Q: How can a helical minibinder grip a stretch of beta structure that mixes oily side chains, charged ones and polar backbone groups? The target is the sporulation protein YabP from Bacillota, possibly one domain of it.

Target sequence: MLHGRGVGYMPEQQIKKHDLSIMGREKLTATGIKRVDFFSDELITAQTDLGQLNIKGEGLHIDSLNSDTGDMLVKGRIGAVSYTESSPALSFFGRLFK

Starting binder: SEREARLFRAARDQLREEGLPELIPDARAALEESGGDIVEMAVRFKHKQRRLSPGRRERLANMLFRRLQEAEQ

Structure prediction before any mutation:
Amino acid sequence: MLHGRGVGYMPEQQIKKHDLSIMGREKLTATGIKRVDFFSDELITAQTDLGQLNIKGEGLHIDSLNSDTGDMLVKGRIGAVSYTESSPALSFFGRLFK
Amino acid sequence: SEREARLFRAARDQLREEGLPELIPDARAALEESGGDIVEMAVRFKHKQRRLSPGRRERLANMLFRRLQEAEQ
């Protein structure tokens, strides 16, 4: 048990890179989910470092969500996936305050 | 558990902010039934809101779910 508190043990501030995989249009796995803003059986939206993830479909449900790692599994009939800029106003203000 | 206590307090506080303290027992029941799984808790809470319109119950469940995620962090 070398560094039980080392890199692989407590990545609490570790936002994994956001990646997304869709398998058979019936499962969607994602990493790097910072939070889920909305879920229903037709729409799930979530925040990532690469923008707002929008998942549209039918019978959608979040099968699992790990709040520590940002890993999420969505099941259902996947119809569309898109990204929206994280709030144009926040992007504008972020430029002013950086 | 302490985690479940944090989740309940988060749900209670959210429902108070929404002016719906009468729904707090439903949130407690949903927490117990879900075993602390916040997705299942939000879904079970939503399904208990038979008197609310579909849109209102979905919005409320999503507000609850967002608050539960915050309590997990």
């Amino acid at each position: 048990m070398l560094h039980g508190r080392g890199v692989g043990y407590m990545p609490e501030q570790q936002i994994k890179k956001h990646d997304l995989s869709i398998m058979g249009r019936e499962k969607l796995t994602a990493t790097g989910i910072k939070r889920v803003d909305f879920f229903s059986d037709e729409l799930i939206t979530a925040q990532t470092d690469l923008g707002q993830l929008n998942i549209k479909g039918e019978g959608l449900h979040i099968d699992s969500l790990n709040s520590d790692t940002g890993d999420m599994l969505v099941k259902g009939r996947i119809g569309a996936v898109s990204y929206t800029e994280s709030s144009p106003a926040l992007s504008f203000f972020g430029r002013l305050f950086k | 558990s302490e985690r479940e206590a944090r989740l309940f307090r988060a749900a209670r506080d959210q429902l108070r902010e929404e002016g719906l303290p009468e729904l707090i027992p439903d949130a407690r029941a949903a927490l117990e039934e879900s075993g602390g799984d916040i997705v299942e808790m939000a879904v079970r809470f939503k399904h208990k809101q038979r008197r609310l319109s579909p849109g209102r119950r979905e919005r409320l469940a999503n507000m609850l779910f967002r608050r539960l995620q915050e309590a997990e962090q």

A: It has to cover the oily groups while compensating any polar groups it cuts off from water. The starting model sets binder helices 3 and 4 against the target's strands. Every structure and every verdict on binding here comes from computation, with no experiment behind it. Each round is compared with the incumbent, the best design so far.

Q: What happens when binder Ala5 goes to Glu?

A: Predicted affinity holds about level, and the starting design stays the incumbent. Neither side chain at this helix 1 position keeps contact with the target.

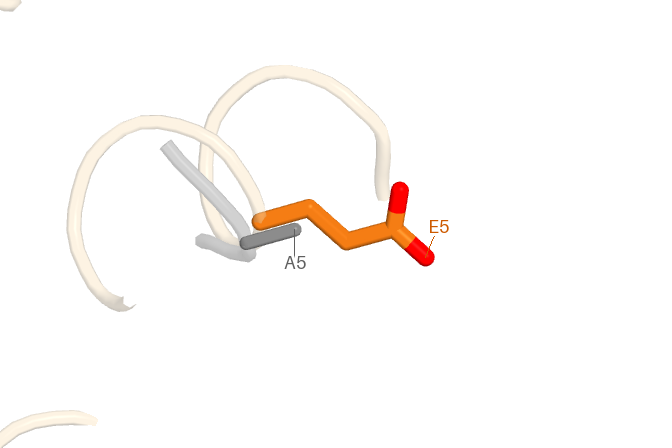
Binder Ala5 to Glu, old side chain gray and new orange; target residues, blue in other close-ups, are too distant to draw. The close-ups each come from a single predicted structure, whose polar contacts are dashed; only those that persist from model to model count as bonds in the text.

Q: And Glu58 to Asn, on binder helix 4?

A: Predicted affinity falls. Glu58 rests against target Phe38 and Ser40, which the shorter Asn may struggle to reach. That is an inference, because the variant cannot be placed reliably on the target, so its contacts are unknown.

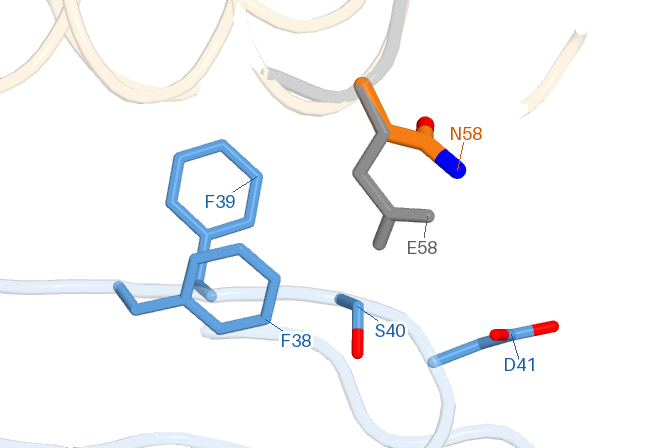
Binder Glu58 to Asn, overlaid on the incumbent's pose, with target Phe38, Phe39 and Ser40.

Q: What about Arg66 to His, on the same helix?

A: It lowers predicted affinity. Arg66 lies against target Asp37 and hydrogen-bonds to its backbone. The variant's placement is uncertain, but a short, rigid ring may be unable to reproduce that bond.

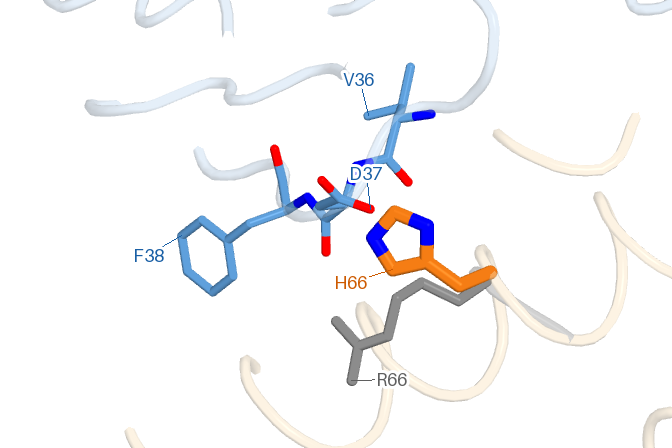
Binder Arg66 to His, overlaid on the incumbent's pose, with target Val36, Asp37 and Phe38.

Q: The next round pairs Asn62 to Met with Gln69 to Val. What follows?

A: Predicted affinity falls. On helix 4, binder Asn62 touches target Phe38 and hydrogen-bonds to the backbone of target Phe39, while binder Gln69 touches target Val36 and bonds to its backbone. Neither replacement side chain can donate such a bond, a plausible cost, though no dependable pose emerges and neither swap can be blamed alone.

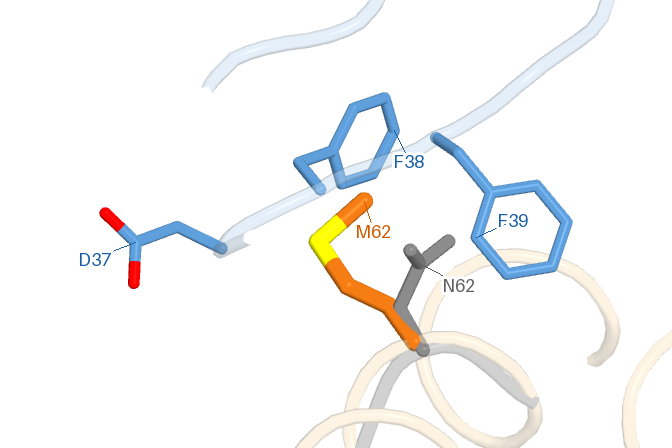
Binder Asn62 to Met, overlaid on the incumbent's pose, with target Asp37, Phe38 and Phe39.

Q: How does Gln69 to Lys fare?

A: Predicted affinity drops, and the binding arrangement is unresolved. Lys can donate hydrogen bonds, but its charged tip is probably a poor substitute for the neutral amide at the backbone of target Val36.

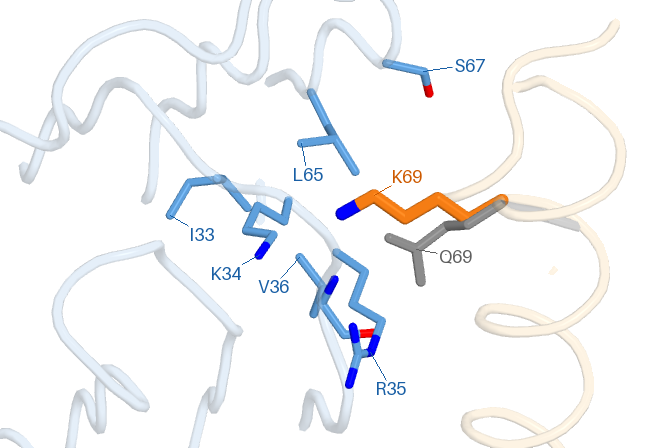
Binder Gln69 to Lys, overlaid on the incumbent's pose, with target Lys34, Arg35 and Val36.

Q: And Arg66 to Gln with Ala71 to Ile?

A: The pair lowers predicted affinity and leaves no trustworthy pose. Binder Ala71, on helix 4, has no lasting target contact, so suspicion falls on disturbing the bond to the backbone of target Asp37. The two effects are not separated, however.

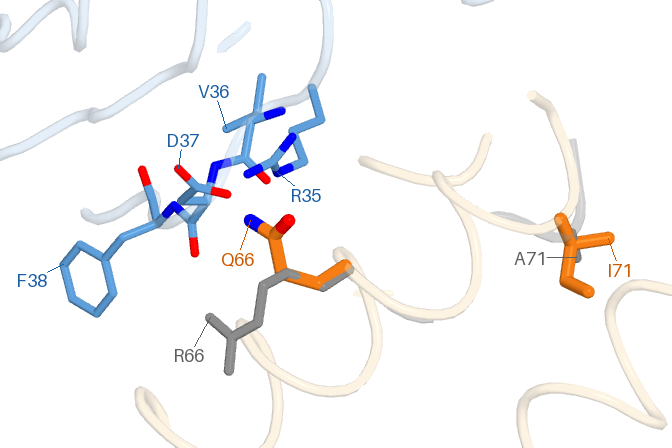
Binder Arg66 to Gln and Ala71 to Ile, overlaid on the incumbent's pose, with target Arg35 through Phe38.

Q: What does Gln69 to Tyr do?

A: Predicted affinity falls, and the new contacts cannot be read. All three replacements tried here remove the amide that bonds to target Val36, which suggests that its shape and polarity matter.

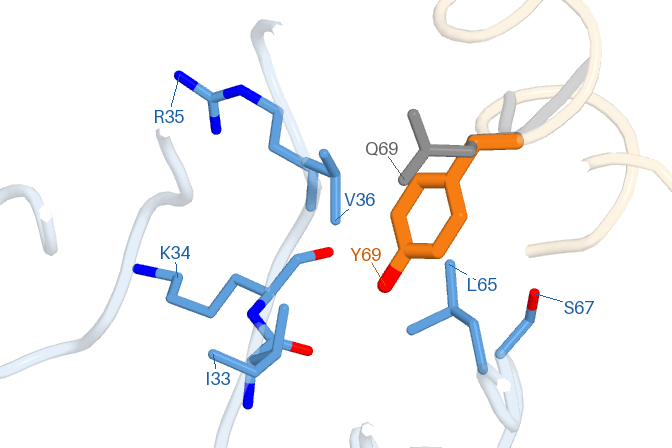
Binder Gln69 to Tyr, overlaid on the incumbent's pose, with target Arg35, Val36 and Leu65.

Q: Suppose Asn62 goes to Ile and Arg66 to Asn?

A: Predicted affinity falls, with no settled pose. Both original residues bond to the target's backbone, at its Phe39 and Asp37 respectively. An Ile side chain cannot do that, while Asn could, but this round cannot apportion the loss.

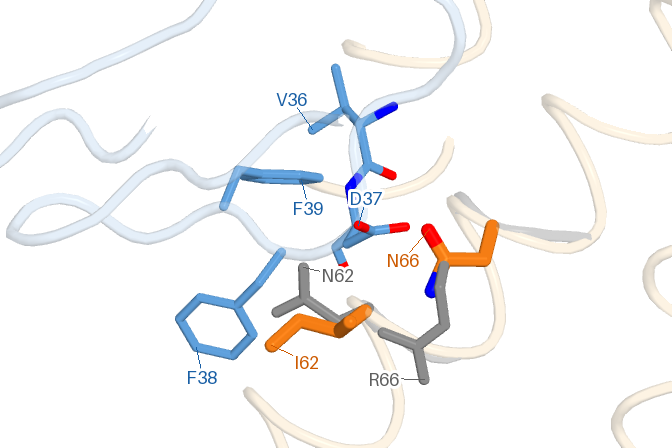
Binder Asn62 to Ile and Arg66 to Asn, overlaid on the incumbent's pose, with target Val36 through Phe39.

Q: What comes of binder Phe65 to Tyr?

A: A fall in predicted affinity. This helix 4 ring nestles against target Val36 and Phe39. The variant's position is unclear, but pushing a hydroxyl into that oily patch without a partner would probably be costly.

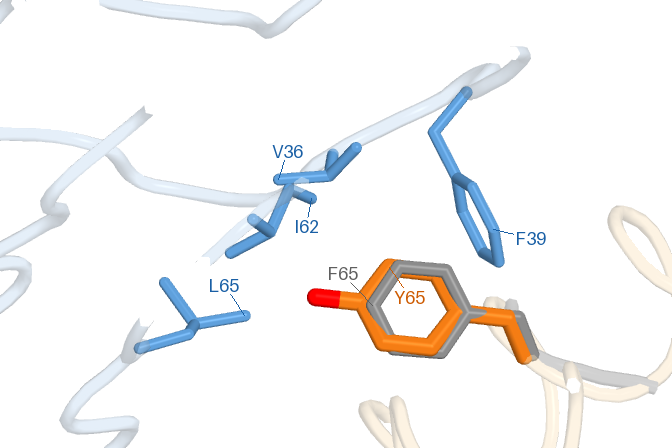
Binder Phe65 to Tyr, overlaid on the incumbent's pose, with target Val36, Phe39, Ile62 and Leu65.

Q: And Gln73 to Glu, at the binder's tail?

A: Predicted affinity falls. Gln73 makes no consistent target contact and the variant has no reliable pose, so the contacts do not explain this result.

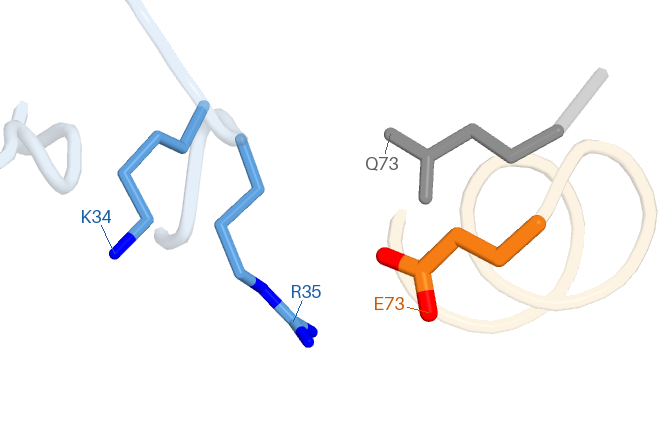
Binder Gln73 to Glu, with target Lys34 and Arg35.

Q: How about binder Ile38 to Thr with Glu72 to Leu?

A: Together they lower predicted affinity. Ile38 on helix 3 and Glu72 on helix 4 only graze target Ser67. With such faint contacts and an uncertain new placement, the cause is unclear. The starting design remains the incumbent.

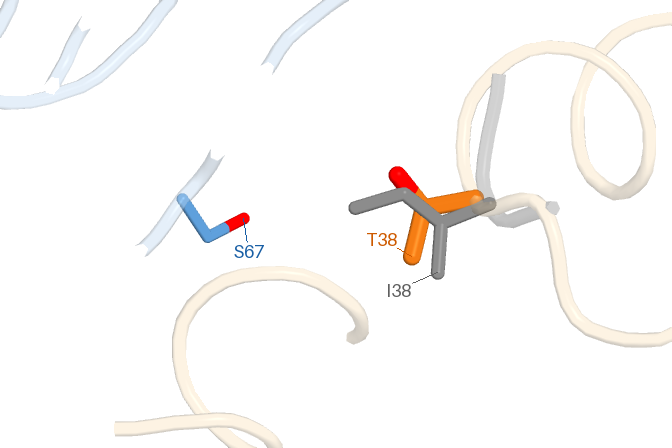
Binder Ile38 to Thr, overlaid on the incumbent's pose, with target Ser67.

Q: What about Ala61 to Lys with Arg66 to Asn?

A: Predicted affinity rises sharply, and both swaps enter the new incumbent. On helix 4, Ala61 has no steady partner, whereas Lys61 lies along target Phe39 and hydrogen-bonds to its backbone, a job suited to a long hydrocarbon stem with a polar tip. Binder Asn66 keeps the backbone bond to target Asp37 without Arg's packing.

Elsewhere, binder Val39 gains contact with target Phe39, binder Phe65 with target Leu65, and binder Gln69 with target Arg35, while binder Ala42 loses target Phe39. Lys61 is a tempting explanation, but neither swap is tested alone.

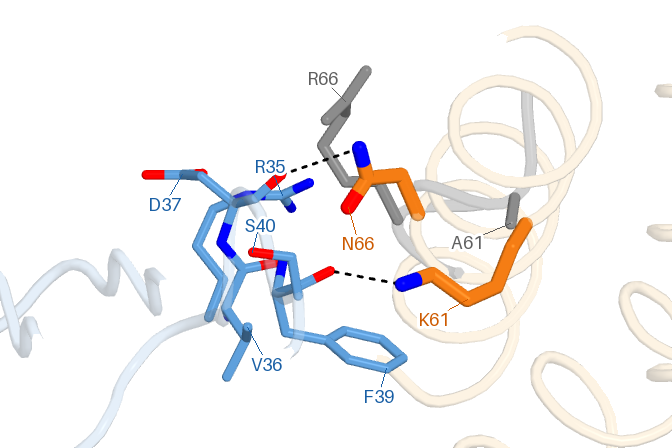
Binder Ala61 to Lys and Arg66 to Asn, with target Arg35, Val36, Asp37, Phe39 and Ser40.

Q: On that incumbent, what do binder Ile38 to His and Val39 to Tyr do?

A: Predicted affinity falls steeply. Binder Ile38 merely brushes target Ser67, but its helix 3 neighbour Val39 sits among target Phe39, Ile62 and Leu65. Tyr may be too bulky there, although the variant lacks a credible pose and His could contribute.

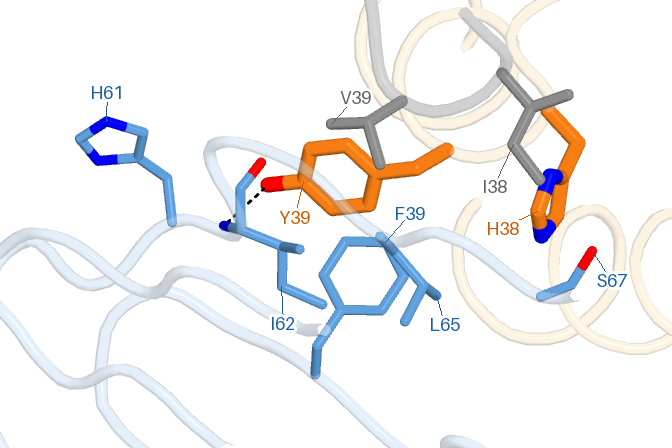
Binder Ile38 to His and Val39 to Tyr, with target Phe39, Ile62, Leu65 and Ser67.

Q: And Arg28 to Glu, on binder helix 2?

A: Predicted affinity is essentially unchanged, so the swap is not kept. Neither residue steadily engages the target, which probably explains why reversing the charge matters little.

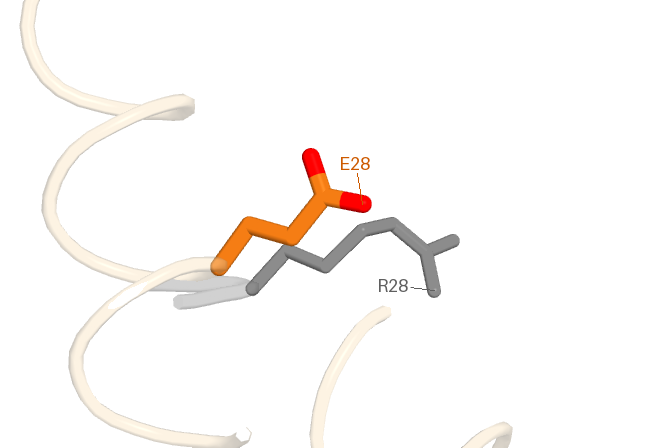
Binder Arg28 to Glu, with no target residue near enough to draw.

Q: How does binder Glu58 to Leu fare?

A: Predicted affinity rises, and Leu58 joins the incumbent. In the preceding incumbent, Glu58 only skims target Phe39 and Ser40, whereas Leu settles against target Phe38 and Ser40. A nonpolar side chain probably suits that aromatic ring better, which also fits the earlier fall with small, polar Asn.

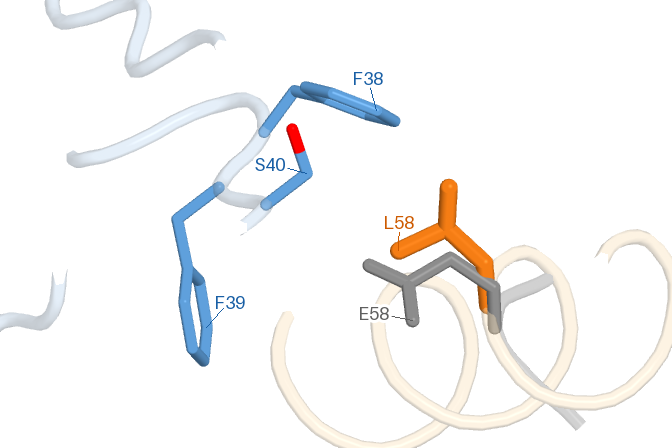
Binder Glu58 to Leu, with target Phe38, Phe39 and Ser40.

Q: What follows from binder Val39 to Lys with Phe65 to Met?

A: A large fall in predicted affinity, so the incumbent stands. Both original residues touch target Phe39 and Leu65; the Val also meets target Ile62, and the Phe target Val36. The variant cannot be placed with confidence. Burying a charge, losing a broad ring, or both could disrupt this oily cluster.

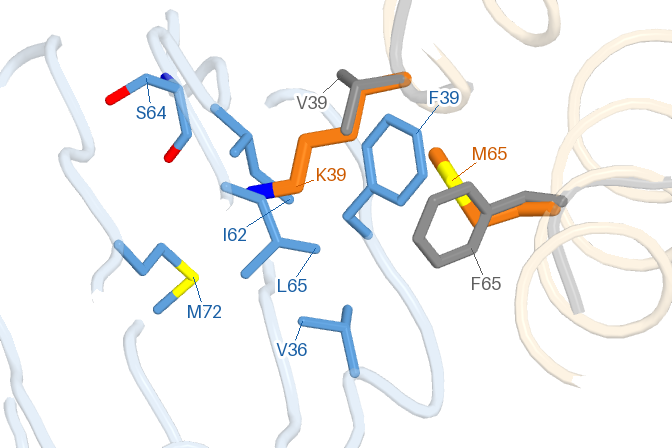
Binder Val39 to Lys and Phe65 to Met, overlaid on the incumbent's pose, with target Val36, Phe39, Ile62 and Leu65.

Q: Which design comes out best overall?

A: The one carrying Glu58 to Leu, Ala61 to Lys and Arg66 to Asn. Its predicted affinity is far above the start's, and its interface is modelled with confidence.

Final binder: SEREARLFRAARDQLREEGLPELIPDARAALEESGGDIVEMAVRFKHKQRRLSPGRRLRLKNMLFNRLQEAEQ

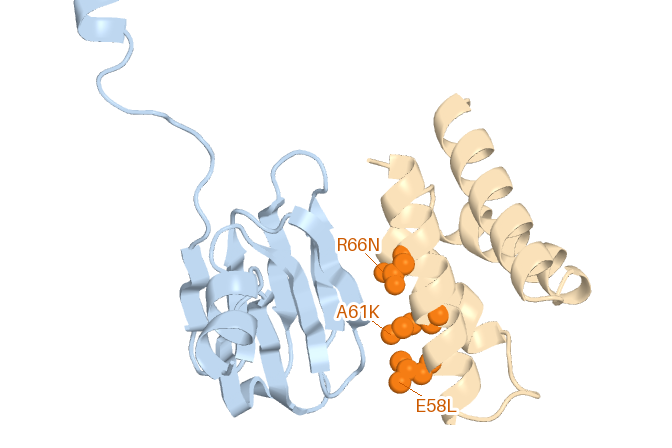
The final complex, target pale blue and binder pale orange, with side chains that differ from the start as orange spheres.

Q: So what does this target want from a binder?

A: The predictions favor a nonpolar core beside a row of backbone hydrogen bonds. Binder Val39 and Phe65, one compact and one aromatic, together cover target Val36, Phe39, Ile62 and Leu65. Binder Val43 adds cover on target Phe39, and binder Leu58 on target Phe38.

Along helix 4, they favor polar tips that reach the target's backbone: binder Lys61 and Asn62 at target Phe39, binder Asn66 at target Asp37, and binder Gln69 at target Val36.

In the binder, they disfavor replacing Gln69, or putting Asn at 58, Tyr at 65 or His at 66. On the weaker evidence of paired swaps, they also argue against nonpolar residues at 62 and bulky or charged ones at 39.